The starting design is a 112-residue nanobody that sits against a mostly helical face of an anti-sigma factor antagonist from Succinatimonas, using all three CDR loops and several framework residues.

Target sequence: MKITPENFEKYTILTVEGRVDATTAETFYTQTAEFLEKDNKPLLLDFSNLEYISSAGLRSVLKIAKNCQTKHLFFACFALQKPVADVFKFSGFNTIIKIFADKDSAIASLTC

Starting nanobody: EVQLVESGGGLVQAGGSLRLSCVASGITIKNDLLAWYRQPPGNERDWVATIDDLATIYADSVKGRFTVSRDNAKNTLYLQMNSLEPEDTATYYCWDFDNGIWGQGTLVTVSS

Predicted structure:
Amino acid sequence: MKITPENFEKYTILTVEGRVDATTAETFYTQTAEFLEKDNKPLLLDFSNLEYISSAGLRSVLKIAKNCQTKHLFFACFALQKPVADVFKFSGFNTIIKIFADKDSAIASLTC
Amino acid sequence: EVQLVESGGGLVQAGGSLRLSCVASGITIKNDLLAWYRQPPGNERDWVATIDDLATIYADSVKGRFTVSRDNAKNTLYLQMNSLEPEDTATYYCWDFDNGIWGQGTLVTVSS
């Protein structure tokens, strides 16, 4: 699992690659939380190269979403591959986590 | 041996209430991501609700009528169903995302 940050003036994009499973979910959460604390800006997760997410990964996304909510910061995920999108839908997480088809849609939501 | 066992299903008139139980054995559900699903006759299994330490999420069709809870001391997940409608007729299953296991299901029939 690899996280690559892109820090923009009004938001941060984190690209998440590989798998967020029981062995990587804590690292995913702690690294993401560090960027959020440091930058204190709207946060977008690029899931275009995320191949797998477990229950531990879903809980980490929920923790991140709650952190953003507490700080009154926008949070969303985008570009989910079908297997990962299906996990979000099957779990009901798509009803509480903002999910966009692509980067442009996610960024556009920030200016609406 | 690891299993989830649902109970509490039965025949109830529209407007009535039922409480379903899902008892886990061979595993501890204390920190798990857990869900209820239902399968109406002749249809696919639909998501009903998900529970985690941070949030409880409900499908729109049951929001305000159903409540999910768990009792860690009894290793049991509950579904309180109020204001039942004929459309709620289904076999109800509990699911543990962390362990990847289903219960055998309990049938709920709501008559008009």
């Amino acid at each position: 699992m690899k996280i690559t940050p892109e820090n923009f003036e009004k938001y941060t994009i984190l690209t998440v690659e590989g798998r967020v499973d029981a062995t990587t979910a804590e690292t995913f959460y702690t690294q993401t939380a560090e960027f959020l604390e440091k930058d204190n800006k709207p946060l977008l997760l690029d899931f275009s190269n995320l191949e797998y997410i477990s229950s531990a990964g879903l809980r980490s996304v929920l923790k991140i979403a709650k952190n953003c909510q507490t700080k009154h910061l926008f949070f969303a995920c985008f570009a989910l591959q079908k297997p990962v999108a299906d996990v979000f839908k099957f779990s009901g997480f798509n009803t509480i986590i903002k999910i966009f088809a692509d980067k442009d849609s996610a960024i556009a939501s920030l200016t609406c | 041996e690891v299993q989830l066992v649902e109970s509490g299903g039965g025949l109830v008139q529209a407007g009535g209430s039922l409480r379903l139980s899902c008892v886990a054995s061979g595993i501890t559900i204390k920190n798990d991501l857990l869900a209820w699903y239902r399968q109406p006759p002749g249809n696919e299994r639909d998501w009903v609700a998900t529970i985690d330490d941070l949030a409880t999420i409900y499908a729109d069709s049951v929001k305000g009528r159903f409540t999910v809870s768990r009792d860690n001391a009894k290793n049991t997940l509950y579904l309180q169903m109020n204001s039942l409608e004929p459309e709620d007729t289904a076999t109800y299953y509990c699911w543990d995302f962390d362990n990847g296991i289903w219960g055998q299901g309990t049938l709920v029939t709501v008559s008009s």

Numbering is sequential along each chain and follows no antibody scheme. Binder Y37, W95, F97 and W102 gather around target F90, while binder L33 and I57 reach target F93. On the polar side, binder D98 engages target S55 and R59. All structures and effects on binding are computed predictions, presumably reasonable but not measured. Each trial makes replacements in the baseline, the best binder design so far.

Trial 1 makes A55T in CDR2, where alanine rests against target L62. Predicted binding shows a loss relative to the baseline. Threonine keeps that contact, but binder D52 and L54 both lose theirs with L62, which may outweigh small gains elsewhere.

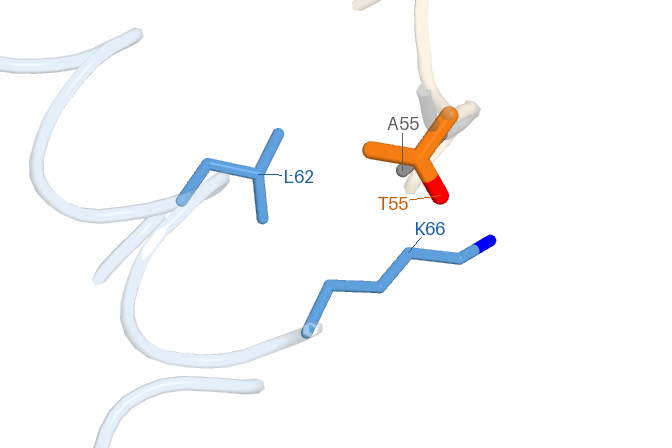
A55T beside target L62 and K66, with the old side chain gray, the new one orange and target residues blue. Each close-up shows one of several predicted models, with close polar atoms joined by dashes; the text follows the consensus of the predictions, so the two can differ.

Trial 2 makes L33M in CDR1, where leucine touches target S55, L58 and F93. The variant is predicted to perform better than the baseline and is carried forward. Methionine keeps the same partners, while target R59 gains a backbone hydrogen bond from binder N31 and a salt bridge with binder D52. The flexible, unbranched chain may let the neighboring loops settle more favorably.

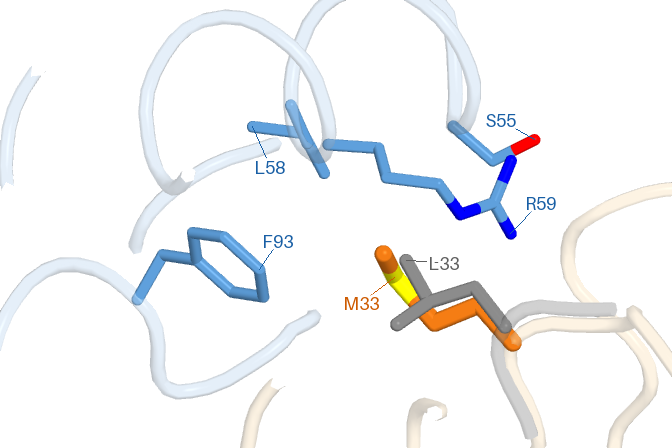
L33M with target S55, L58, R59 and F93.

Trial 3 combines D52V+A55T+G100K. In CDR2, D52 pairs with target R59 and A55 touches target L62, while G100 in CDR3 has no steady partner. The combination is predicted to stabilize the complex and becomes the baseline. V52 lies against target R59 and F93, T55 adds a hydrogen bond to target K66, and K100 grazes target Y52, although binder L54 loses its contacts. Since A55T alone was unfavorable earlier, its effect may depend on its neighbors, but no single replacement can be credited.

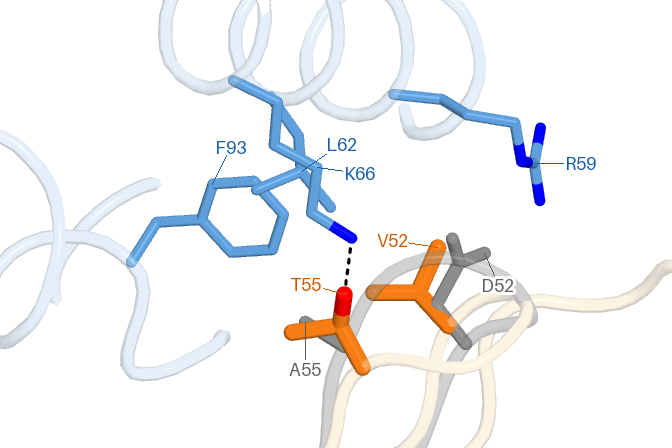
D52V and A55T with target R59, L62, K66 and F93.

Trial 4 makes D32E+M33K+F97Y. D32 in CDR1 grazes target R59, M33 covers target S55, L58 and F93, and F97 in CDR3 meets target F90 and S91. The variant is predicted to be a much weaker binder than the baseline. No reliable pose emerges. A charged lysine in methionine's largely nonpolar site is one plausible cause.

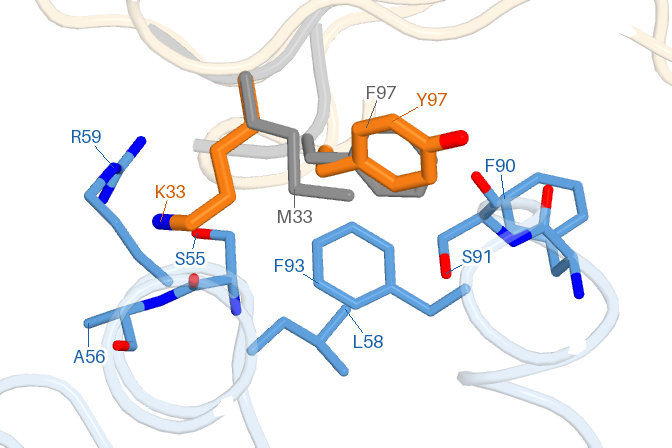
M33K and F97Y laid onto the earlier design's pose, near target L58, F90 and F93.

Trial 5 makes D32S+F97Y+K100R. D32 and K100 only brush target R59 and Y52, respectively, whereas F97 lies against target F90 and S91. The computed result is a loss in binding. Y97 adds a hydrogen bond to the F90 backbone, but binder Y37, W95 and W102 stop packing against that residue. The new bond probably does not repay the loosened aromatic cluster.

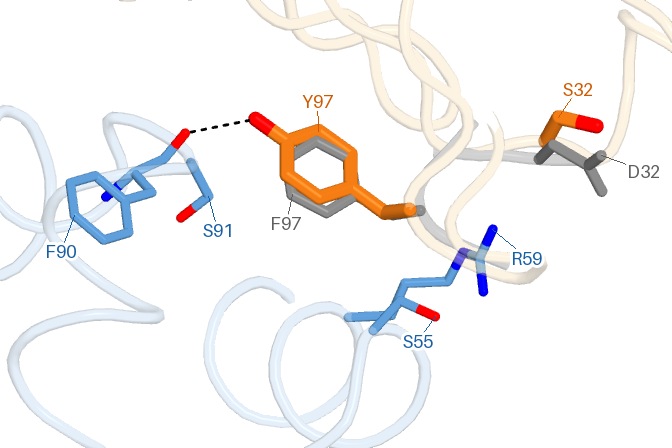
F97Y and D32S with target S55, R59, F90 and S91.

Trial 6 alters CDR2 with T50L+D53N+I57V. T50 hydrogen-bonds to the backbone of target S91, D53 forms a salt bridge with target R59, and I57 contacts target G92, F93 and I96. The modelled variant performs far worse than the baseline. L50 reaches F93, but both polar links disappear and V57 retains only I96. These losses likely add up.

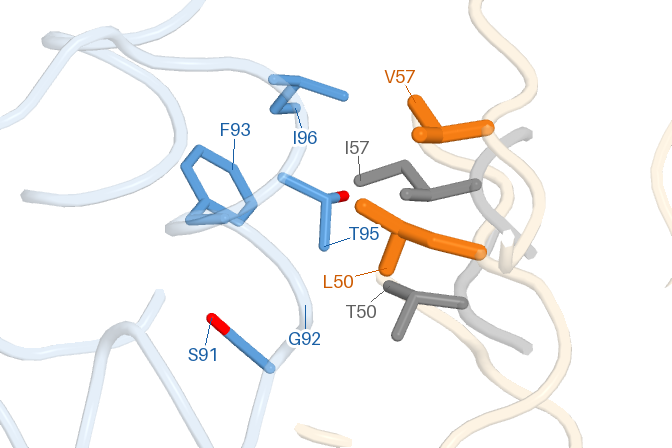
I57V and T50L with target S91, G92, F93 and I96.

Trial 7 makes D53E, lengthening an acid paired with target R59. The predicted stability of the complex is about unchanged, and the baseline keeps D53. Glutamate hardly reaches R59, which suggests that this particular salt bridge contributes little.

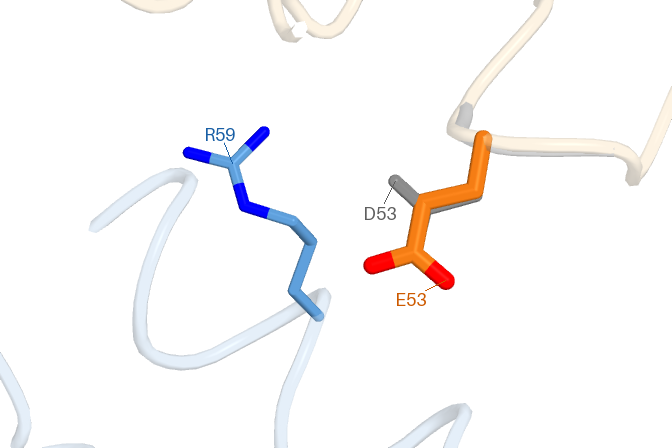
D53E beside target R59.

Trial 8 isolates I57V, where isoleucine spans target G92, F93 and I96. Versus the baseline, the variant is expected to be the weaker binder. Valine, one carbon smaller, touches only I96, so the extra reach of isoleucine appears useful on this nonpolar patch.

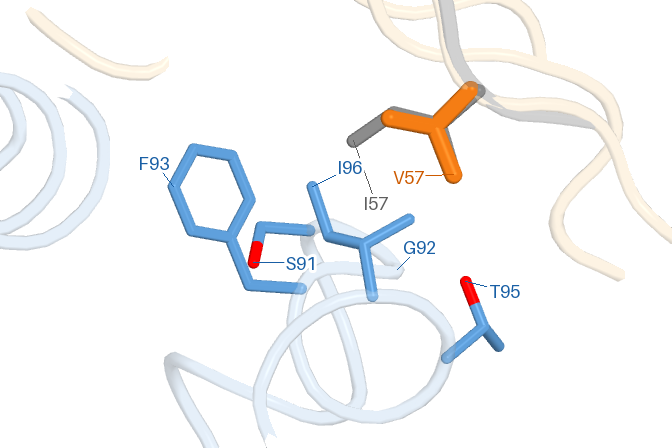
I57V with target G92, F93 and I96.

Trial 9 makes T50R+T55Y+K100H. T50 bonds to the backbone of target S91, T55 engages target L62 and K66, and K100 skims target Y52. Predicted binding shows a large loss, and the variant cannot be placed with confidence. Arginine and tyrosine may be too bulky for sites that hold small, hydrogen-bonding threonines.

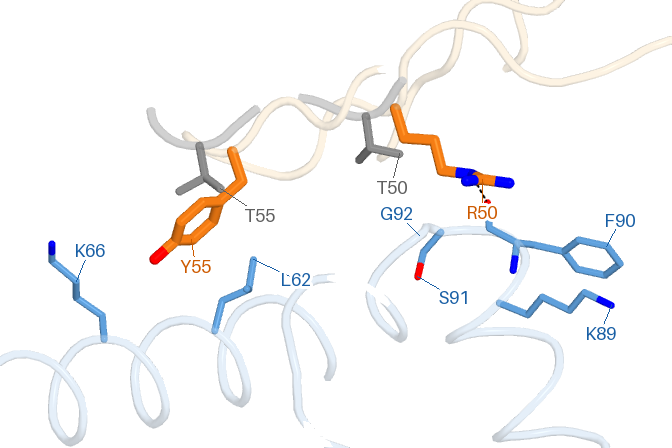
T50R and T55Y with target L62, K66, F90 and S91.

Trial 10 makes F97V alone, replacing the ring that meets target F90 and S91. The variant is predicted to perform far worse than the baseline. Valine merely grazes target S55, and binder W95 and W102 also lose F90. The phenylalanine therefore seems both to contact the target and to organize its aromatic neighbors.

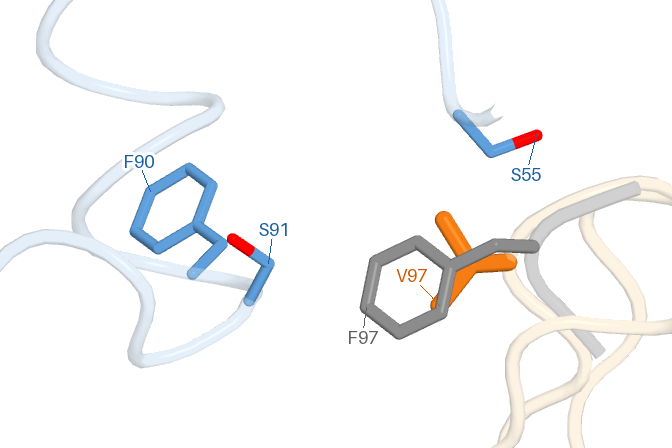
F97V with target S55, F90 and S91.

Trial 11 makes M33P+V52L+F97S. M33 contacts target S55, L58 and F93, V52 contacts target R59 and F93, and F97 contacts target F90 and S91. The set is computed to destabilize the complex greatly. L52 adds target L58, but P33 keeps only S55, S97 just brushes target V87, and binder D98 loses its salt bridge. Reduced nonpolar coverage at binder positions 33 and 97 is a likely reason.

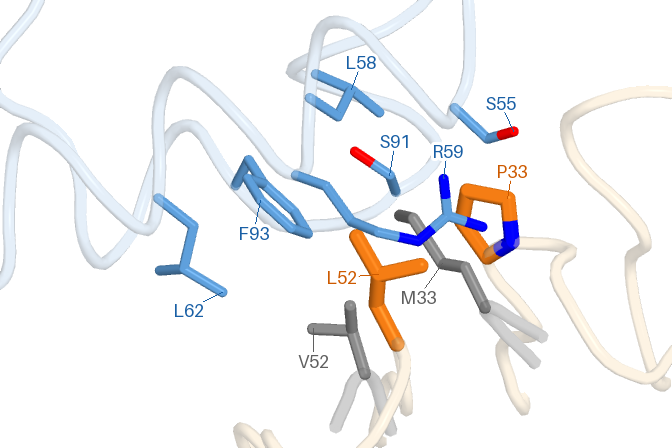
M33P and V52L with target S55, L58, R59 and F93.

Trial 12 makes N31S+T50R+D53E. N31 and D53 hold target R59 through a backbone hydrogen bond and a salt bridge, and T50 bonds to target S91. The variant is expected to bind much more weakly than the baseline and has no dependable pose. Because D53E alone is tolerated and trial 9 also contains T50R, suspicion falls on the arginine, though it is not tested alone.

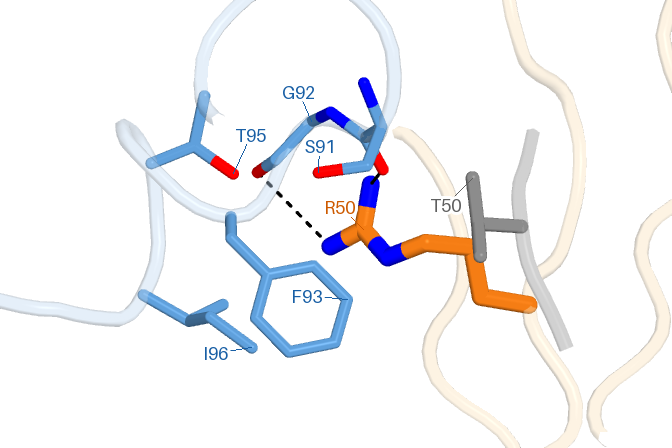
T50R with target S91, G92, F93 and I96.

Trial 13 makes M33W+F97M+D98L. M33 lies on target S55, L58 and F93, and F97 on target F90 and S91. D98 in CDR3 hydrogen-bonds to S55 and pairs with target R59. The predicted result is a large loss in binding. The new pose is uncertain, but crowding at binder position 33, loss of the ring at 97 and loss of the charge at 98 could each contribute.

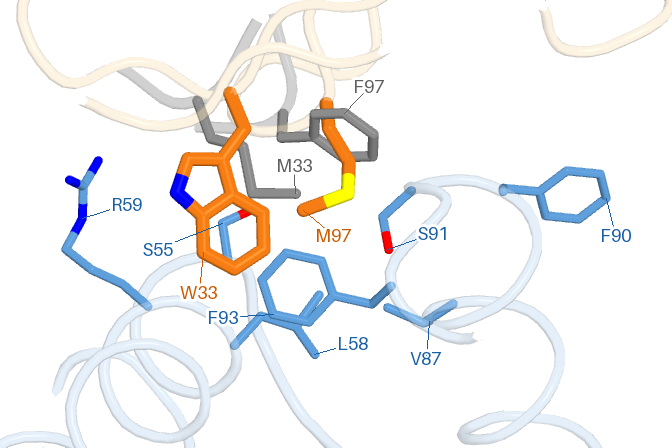
M33W and F97M with target S55, L58, F90 and F93.

Trial 14 makes N31T+D32E+I57V. N31 has a backbone hydrogen bond with target R59, D32 lightly touches the same residue, and I57 spans target G92, F93 and I96. The modelled variant fares far worse than the baseline. Both CDR1 contacts persist, while V57 again keeps only I96. The contacts do not explain why the loss exceeds that of I57V alone.

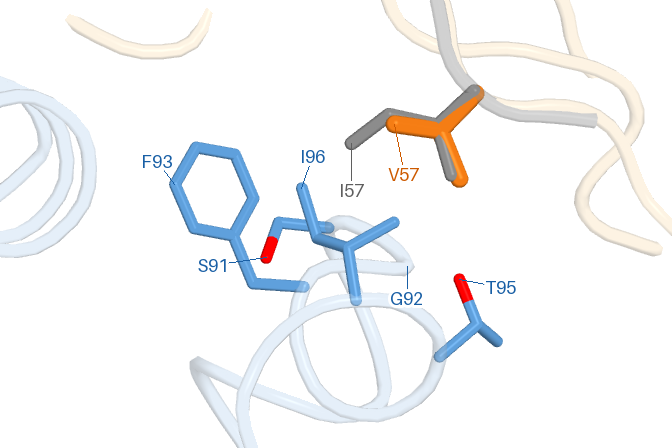
I57V near target G92, F93, T95 and I96.

Trial 15 makes D53E+W95L+D98W. Both aspartates pair with target R59, D98 also bonds to target S55, and W95 in CDR3 rests on target F90. The replacements are predicted to destabilize the complex severely. E53 keeps a salt bridge, and W98 bonds to S55 and touches target S54 and V87, but cannot pair with R59. L95 has no steady partner, and binder Y37 stops packing against F90. The new contacts apparently cannot offset a disrupted cluster and a lost charge pair.

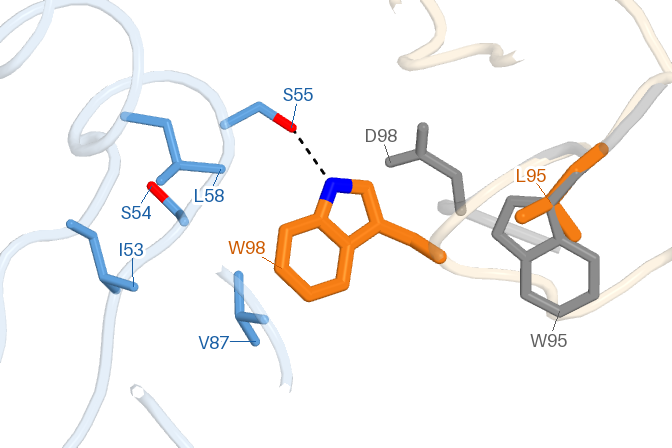
D98W and W95L, with the old binder laid onto the new pose, near target S54, S55 and V87.

Trial 16 makes N31D, at a residue with a backbone hydrogen bond to target R59. The variant is predicted to bind about as well as the baseline, which keeps N31. The bond survives, as is reasonable for a contact made through the main chain, and the added charge brings no evident benefit.

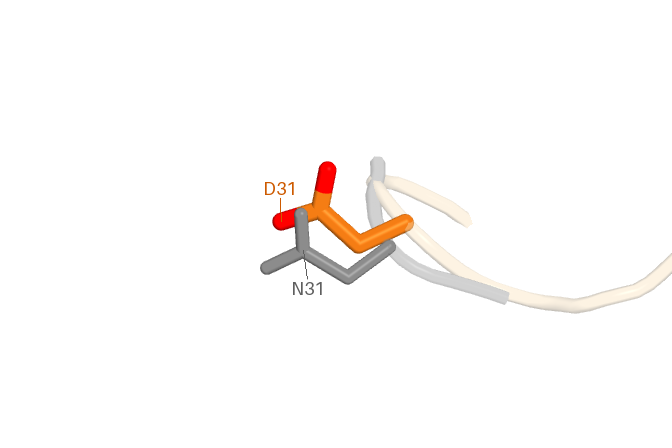
N31D, with no target residue close enough to be drawn.

Trial 17 makes D32A+F97P+K100F. F97 sits against target F90 and S91, while D32 and K100 have glancing contacts with target R59 and Y52. Computed binding falls far below the baseline. A32 still grazes R59, but neither P97 nor F100 holds the target, and binder D98 loses its salt bridge. Proline removes the aromatic ring and may also reshape CDR3.

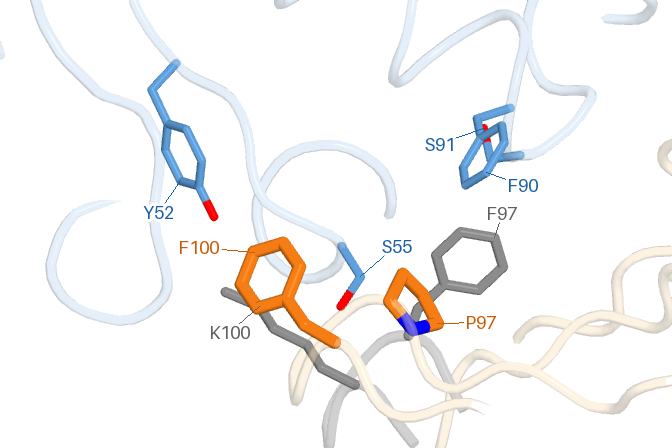
F97P and K100F with target Y52, S55, F90 and S91.

Trial 18 makes N31D+D53H+I57S, changing two partners of target R59 and the residue covering target G92, F93 and I96. The variant is predicted to perform far worse than the baseline. D31 keeps the backbone bond, H53 loses R59, and S57 touches only I96. Binder V52 also loses F93, and binder W95 loses target F90. Given trials 7, 8 and 16, the small polar serine is the likeliest cause, although histidine may contribute.

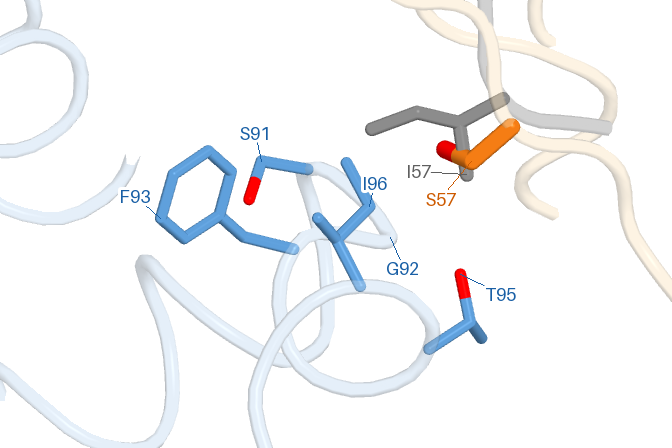
I57S with target G92, F93 and I96.

Trial 19 makes D32S+I57V+K100I. D32 and K100 sit at the fringe, by target R59 and Y52, and I57 covers target G92, F93 and I96. The combination is predicted to destabilize the complex greatly. S32 still brushes R59, V57 keeps only I96, and I100 has no steady contact. The shorter valine probably explains part of the loss, but the contacts do not account for its size.

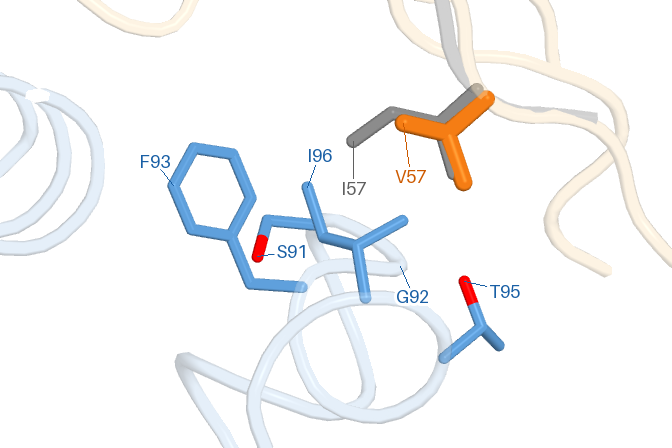
I57V beside target S91, G92, F93 and I96.

The best design overall comes from trial 3 and carries L33M+D52V+A55T+G100K. It is predicted to bind far better than the starting design, and its interface is modelled with confidence.

Final nanobody: EVQLVESGGGLVQAGGSLRLSCVASGITIKNDMLAWYRQPPGNERDWVATIVDLTTIYADSVKGRFTVSRDNAKNTLYLQMNSLEPEDTATYYCWDFDNKIWGQGTLVTVSS

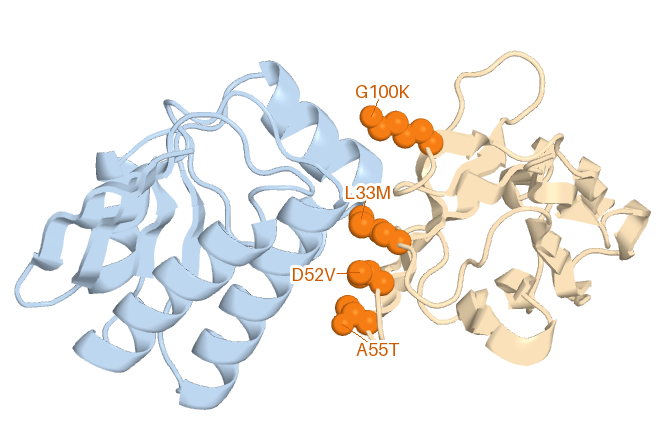
The whole final complex, with the target pale blue, the binder pale orange and the side chains that differ from the start as orange spheres.

The predictions favor a binder that surrounds target F90 with aromatic side chains, here Y37, W95, F97 and W102. Phenylalanine at binder position 97 has the clearest support: valine alone causes a large predicted loss, and every combination that replaces it, even with tyrosine, fares worse. The neighboring patch around target F93 favors nonpolar side chains of suitable reach, with methionine preferred to leucine at binder position 33 and isoleucine to valine at 57. Valine at binder position 52 also fits, although its contribution is not isolated.

Around this core, the favored design uses small hydrogen-bonding residues, T50 for the backbone of target S91 and T55 for target K66, and an acid, D98, for target S55 and R59. The binder tolerates N31D and D53E individually, without predicted gain. The predictions argue against shrinking binder positions 57 or 97 and, on the less direct evidence of combined replacements, against bulky residues at 50, lysine, proline or tryptophan at 33, and removal of the ring at 95 or the charge at 98.